Student: Which surface of the target, a ricin-type beta-trefoil lectin protein from Actinoplanes, does this nanobody cover? Here are the sequences.

Target: MIVQRHWWNGSSTARFRRDVYIRSDGFQWDVLVQIGGTAGRYRVQECPGRGSALIVADAWRGSNEDWQELEPQAAAG

Starting nanobody: EVQLVESGGGVVQPGGSLRLSCAASGSVISKPAIAWYRQAPGKQRELVALINRKGKSDSADSVKGRFTISRVNAKDTVYLQMNSLRPEDTALYYCYMLDPEGMELYDYWGQGTLVTVSS

Co-folded model of the target and the binder:
């Protein structure tokens, strides 16, 4: 799975930091939310397609306007 | 505490229609994003359709063109209209709140509503 889009909520406090990723391998799509940075917890929702992934990613970001989109990392090896 | 209540399931012949309802109550944000899932015996639970706060929706390829998800502006109720039902649509259907915050703090699944499609 390759990260297609990535947002973070701008929190300077690791406990409250959340990251949302849309991932795909060209056939399968999912959305991952990371809570507490790389050492924290995460949840993955498999999606039938890109449209569903966009809806899930939007829902998991909620109505908070502090979310920022980051450039996706180059394909992680 | 969030409660999701599914209704509208039943027994229907192939080619028939049903409309499922998902009502959200408790300490929820207004007009939450809602997904419908289903689980048939011996199969994994699968995402069927979803709708965000603004009414943008999508559905799985297996039901696209037959199932329509919608919401009514003044209510926190989401509907799944199921047309052209097939025996393979037989399953227990659940609604699930996609927000708040996408956190696994609460996995609220209702009891589900059973849909049986048989001749």
């Amino acid at each position: 799975m390759i990260v297609q889009r990535h947002w973070w909520n701008g929190s300077s406090t690791a406990r409250f930091r959340r990251d949302v990723y849309i991932r795909s391998d060209g056939f399968q799509w999912d959305v991952l939310v990371q809570i507490g940075g790389t050492a924290g917890r995460y949840r993955v929702q498999e999606c039938p397609g890109r449209g569903s992934a966009l809806i899930v990613a939007d829902a998991w970001r909620g109505s908070n306007e502090d979310w920022q989109e980051l450039e996706p990392q180059a394909a992680a090896g | 505490e969030v409660q999701l209540v599914e209704s509208g399931g039943g027994v229907v012949q192939p080619g028939g229609s049903l409309r499922l309802s998902c009502a959200a109550s408790g300490s929820v944000i207004s007009k939450p994003a809602i997904a419908w899932y289903r689980q048939a015996p011996g199969k994994q639970r699968e995402l069927v359709a979803l709708i965000n706060r603004k009414g943008k929706s999508d559905s799985a390829d297996s039901v696209k063109g037959r199932f329509t998800i919608s919401r009514v502006n003044a209510k926190d109720t989401v509907y799944l209209q199921m047309n052209s039902l097939r025996p393979e649509d037989t399953a227990l259907y659940y609604c699930y709140m996609l927000d708040p915050e996408g956190m696994e703090l609460y996995d609220y699944w209702g009891q589900g509503t059973l849909v049986t499609v048989s001749s």

Tutor: It covers a helical stretch around the target's Ser52, Ile55, Ala59 and Trp60, plus neighbouring strands carrying Arg43 and Gln45. Numbering is sequential along each chain, with no antibody scheme. All structures and outcomes here are model predictions, untested by experiment.

Student: With that design as the baseline, what does the replacement L98I do in CDR3?

Tutor: It scores about level, so Leu98 stays. Leucine rests against the target's Ala59 and makes a backbone hydrogen bond to Trp60. Isoleucine lies against both without that bond, while the binder's Pro100 and Gly102 gain backbone bonds to the target's Arg18.

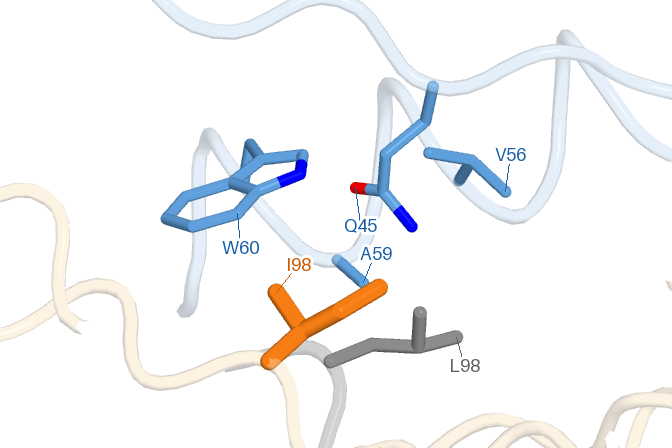
L98I beside the target's Val56, Ala59 and Trp60, with the old side chain gray, the new one orange and target residues blue. The close-ups each come from a single predicted structure, whose polar contacts are dashed; the text follows the consensus of the predictions, so the two can differ.

Student: What about S57L, in CDR2?

Tutor: That scores below the baseline. Serine only grazes the target's Ile55, and with leucine no reliable binding arrangement emerges. The larger side chain may not fit, though the contacts cannot show that.

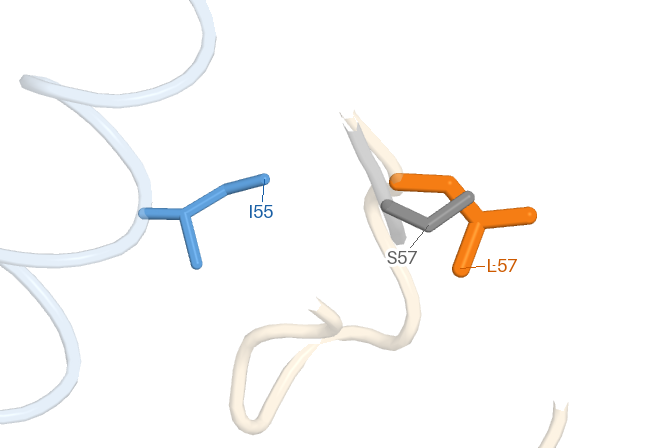
S57L laid onto the earlier design's pose, near the target's Ile55.

Student: And L50Q, also in CDR2?

Tutor: It is expected to reduce affinity. Leu50 sits against the target's Ser52 and Ile55, whereas the glutamine variant has no dependable placement. A polar amide probably suits this largely nonpolar patch poorly.

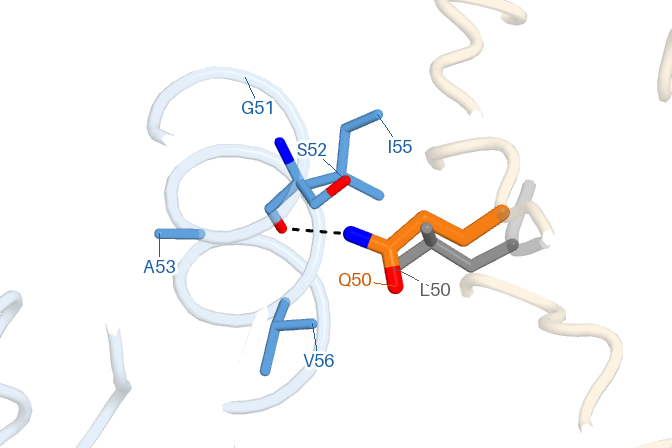
L50Q with the target's Ser52, Ile55 and Val56.

Student: How does L50V compare?

Tutor: It roughly ties, and leucine is retained. Valine keeps both contacts and adds the target's Val56, while the binder's Ala33 meets the target's Ala59. A smaller branched hydrophobe seems to serve equally well.

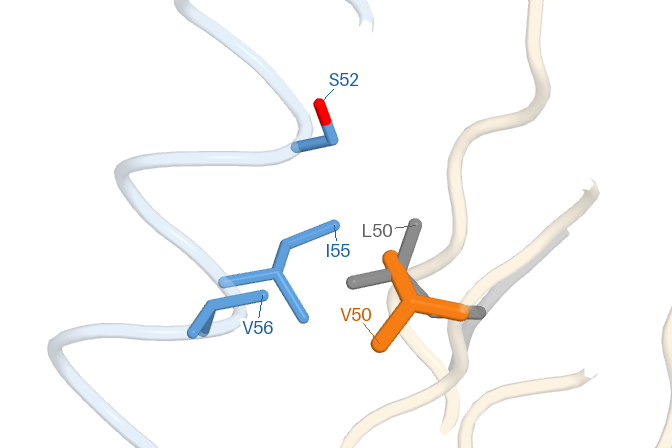
L50V with the target's Ser52, Ile55 and Val56.

Student: What happens with D58E?

Tutor: The variant scores below the baseline. The binder's Asp58, in CDR2, hydrogen-bonds to both the side chain and backbone of the target's Ser52. Glutamate leaves the complex uncertain. Since the charge is unchanged, the extra methylene probably spoils the bonding geometry.

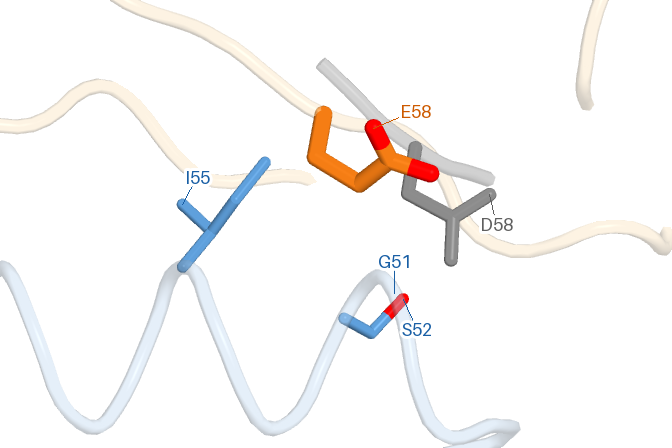
D58E near the target's Gly51, Ser52 and Ile55.

Student: And K56I, in the same loop?

Tutor: This step is expected to enhance affinity, and it becomes the baseline. Both residues lean on the target's Ile55. Isoleucine plausibly offers that hydrophobic side chain a firmer partner than flexible, charged lysine does.

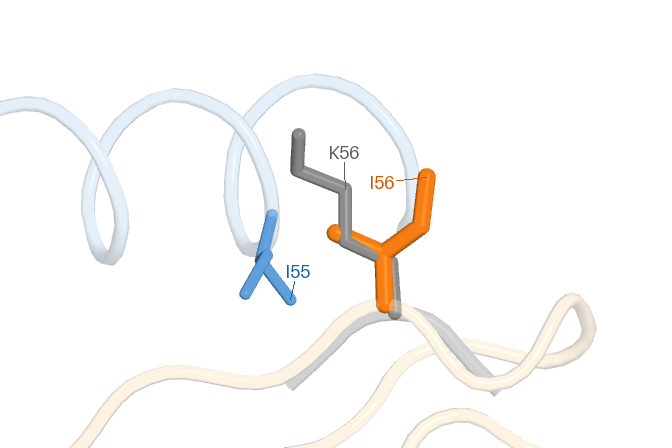
K56I beside the target's Ile55.

Student: What does I56P do from there?

Tutor: It scores below isoleucine, which stays. The contact with the target's Ile55 gives way to an unresolved binding arrangement. Proline is nonpolar too, but its ring restricts the backbone and may distort CDR2.

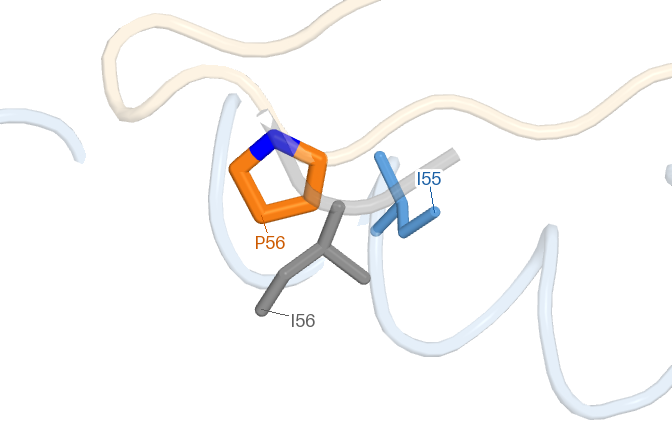
I56P beside the target's Ile55.

Student: Back in CDR3, what about L98R?

Tutor: A large reduction in affinity is expected. Leucine lies against the target's Ala59, and with arginine no convincing complex forms. A long, charged side chain is probably costly to bury at a spot that accepts leucine or isoleucine.

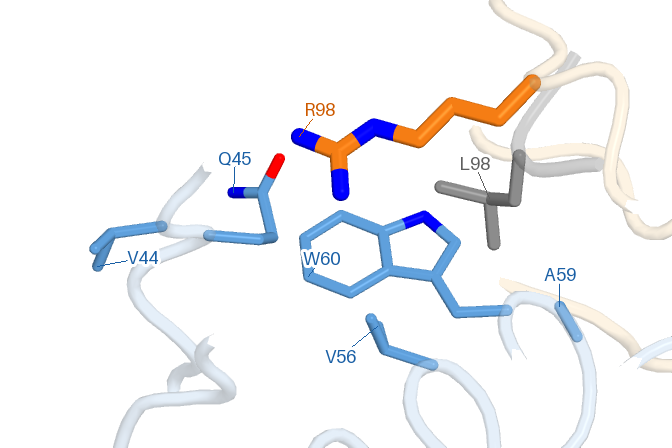
L98R laid onto the earlier design's pose, near the target's Val56, Ala59 and Trp60.

Student: How does P100N fare?

Tutor: It scores above the baseline and is carried forward. Proline just brushes the target's Trp60, whereas asparagine hydrogen-bonds to the backbone of Ala59 and Trp60, which likely explains the gain. The binder's Pro32 and Met103 also pick up the target's Ala59 and Phe16, respectively, although the binder's Arg53 loses a salt bridge to the target's Asp58.

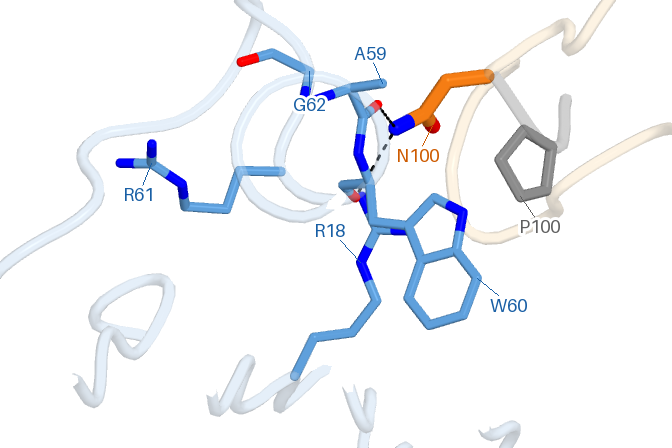
P100N with the target's Ala59, Trp60 and Arg61.

Student: What about L50M?

Tutor: Methionine is expected to reduce affinity, so leucine remains. It keeps the target's Ile55 but trades Ser52 for Val56. Leucine and valine both touch Ser52, so a compact, branched shape may matter here as well as hydrophobicity.

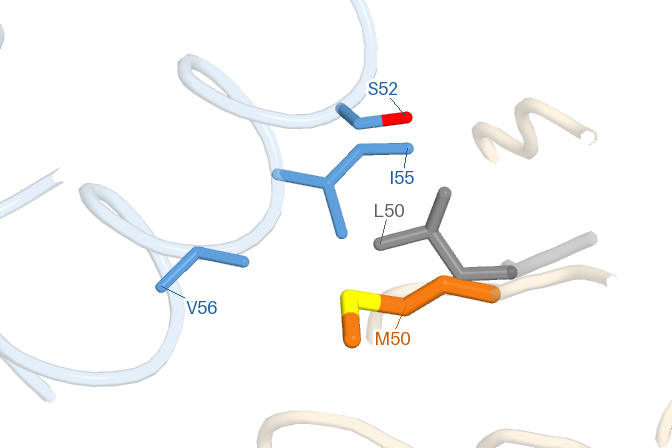
L50M with the target's Ser52, Ile55 and Val56.

Student: And L98F?

Tutor: It scores much the same and is not kept. Phenylalanine covers the target's Ala59 and Trp60, as leucine does in this baseline, and the binder's Leu105 gains the target's Ile35. There appears to be room for a ring, but no clear reward.

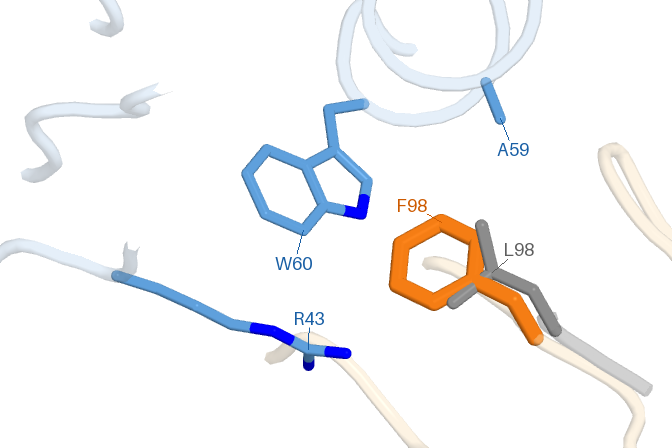
L98F with the target's Arg43, Ala59 and Trp60.

Student: Next door, what does D99G do?

Tutor: It is expected to enhance affinity, giving a new baseline. Aspartate has no persistent target contact, and glycine only skims the target's Ala59 and Trp60. However, the binder's Asn100 now bonds backbone to backbone with Ala59, replacing its earlier bond there, and settles against Trp60. The binder's Lys31 reaches the target's Ser63, while its Pro32 and Leu105 lose the target's Ala59 and Arg43, respectively. Glycine's flexibility may let the loop seat better.

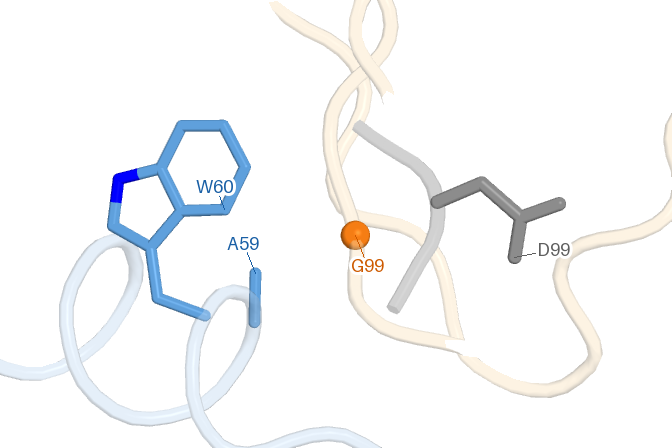
D99G near the target's Ala59 and Trp60, with the old binder laid onto the new pose.

Student: How does L98F fare with that glycine in place?

Tutor: Again it scores about level, and leucine stays. The ring adds the target's Val56 to Ala59 and Trp60, but the binder's Lys31 and Leu105 lose the target's Ser63 and Val33, respectively. These changes may offset each other.

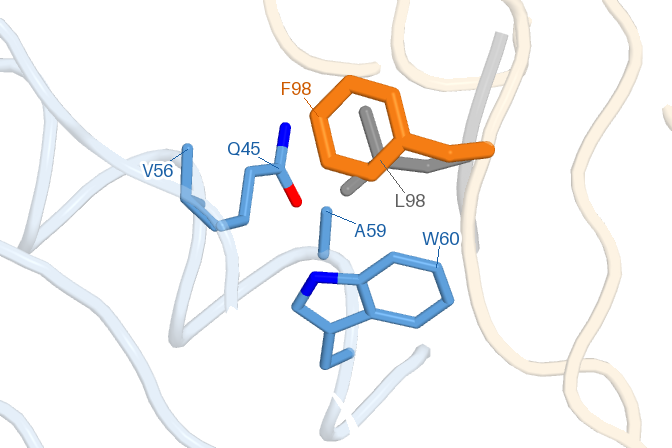
L98F with the target's Val56, Ala59 and Trp60.

Student: What about D107Q, further along CDR3?

Tutor: Little change in affinity is predicted, so aspartate remains. Its salt bridge with the target's Arg43 becomes a hydrogen bond, and glutamine also touches Trp60. The binder's Tyr96 gains a bond to the target's Gln45. A neutral polar partner for Arg43 seems sufficient.

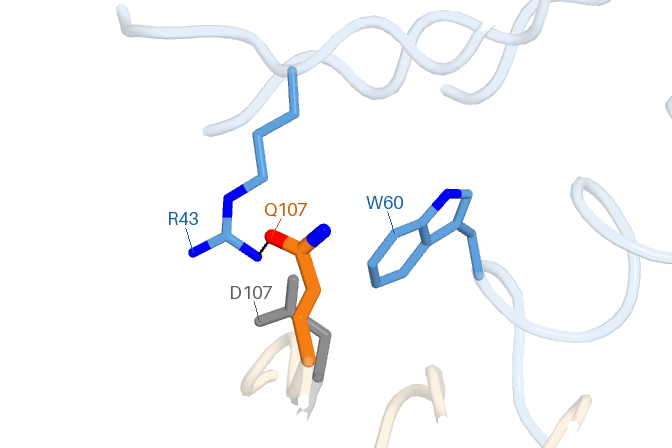
D107Q with the target's Arg43 and Trp60.

Student: And G99W?

Tutor: That scores far below the baseline. Like glycine, tryptophan hardly meets the target's Ala59 and Trp60. The binder's Arg53 regains its salt bridge to the target's Asp58, but the Asn100 backbone bond to Ala59 and the Lys31 contact with Ser63 disappear. This supports the idea that position 99 matters through loop shape.

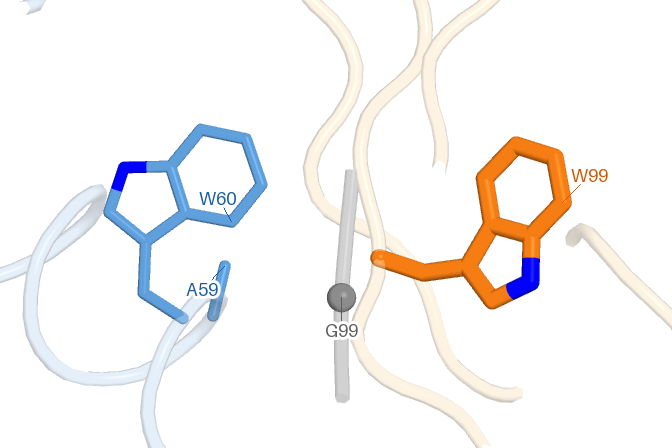
G99W near the target's Ala59 and Trp60.

Student: What does M103E do?

Tutor: It is expected to reduce affinity sharply. Both residues lie against the target's Phe16 and make a backbone hydrogen bond to Arg18, so the contacts alone don't explain it. Placing a carboxylate against an aromatic ring may cost more than placing methionine there.

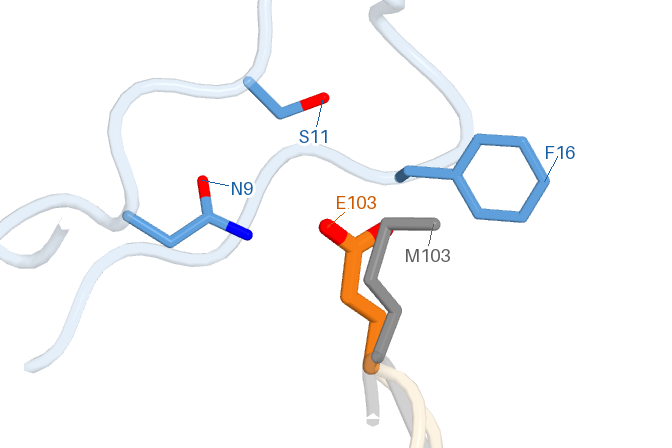
M103E near the target's Asn9, Ser11 and Phe16.

Student: How about Y106L?

Tutor: Leucine scores below tyrosine, which is retained. Tyrosine only brushes the target's Trp60, and leucine has no lasting contact. Other contacts shuffle: the binder's Leu98 trades the target's Ala59 for Val56, for example, and its Asn100 loses the target's Arg61. The tyrosine may help support CDR3.

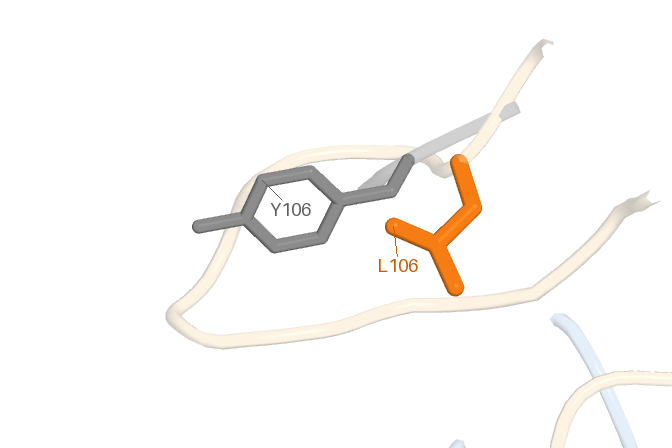
Y106L, with no target residue close enough to be drawn.

Student: And K31L, in CDR1?

Tutor: It scores far below the baseline. Lysine touches the target's Ser63, while leucine holds no contact. The binder's Asn100 also loses the target's Arg61, though its Asp107 presses closer to the target's Arg43. A long, polar side chain may suit this edge, but these small shifts don't fully explain so large a drop.

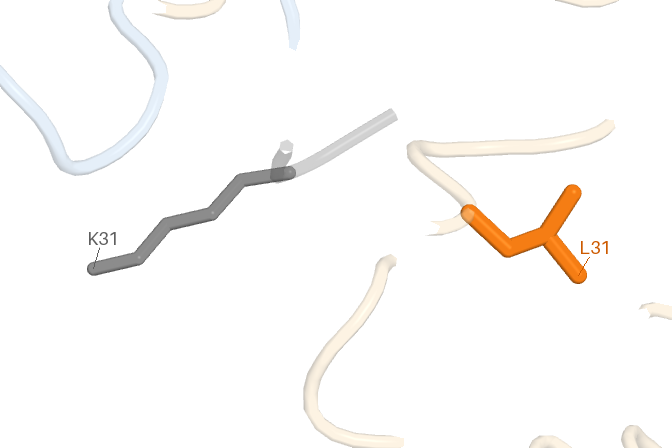
K31L with the old binder laid onto the new pose and no target residue close enough to be drawn.

Student: Which design comes out best overall?

Tutor: The one carrying K56I+D99G+P100N. It scores far above the start, although its predicted interface is only moderately certain.

Final nanobody: EVQLVESGGGVVQPGGSLRLSCAASGSVISKPAIAWYRQAPGKQRELVALINRKGISDSADSVKGRFTISRVNAKDTVYLQMNSLRPEDTALYYCYMLGNEGMELYDYWGQGTLVTVSS

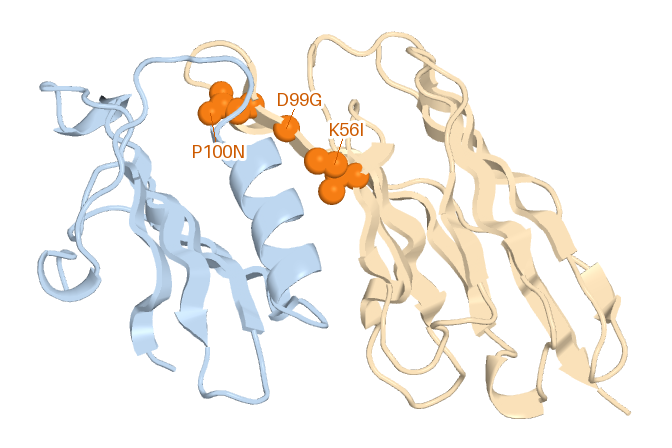
The whole final complex, with the target pale blue, the binder pale orange and side chains that differ from the start as orange spheres.

Student: So what does this target want from a binder?

Tutor: The predictions favor hydrophobic cover for its helical stretch: leucine or valine at binder position 50 and isoleucine at 56 against the target's Ile55, and leucine, isoleucine or phenylalanine at 98 against Ala59 and Trp60. They also favor well-placed polar groups: the binder's Asp58 for the target's Ser52, its Asn100 for the backbone of Ala59 and Trp60, and aspartate or glutamine at 107 for Arg43. The binder's Gly99, Tyr106 and Lys31 are worth keeping, as is its Met103 against the target's Phe16. Its Tyr37, Leu47, Tyr96 and Leu105 also make contacts, but no replacement probes them.

The predictions disfavor arginine at 98, glutamate at 58 or 103, glutamine or methionine at 50, proline at 56, tryptophan at 99, and leucine at 31, 57 or 106.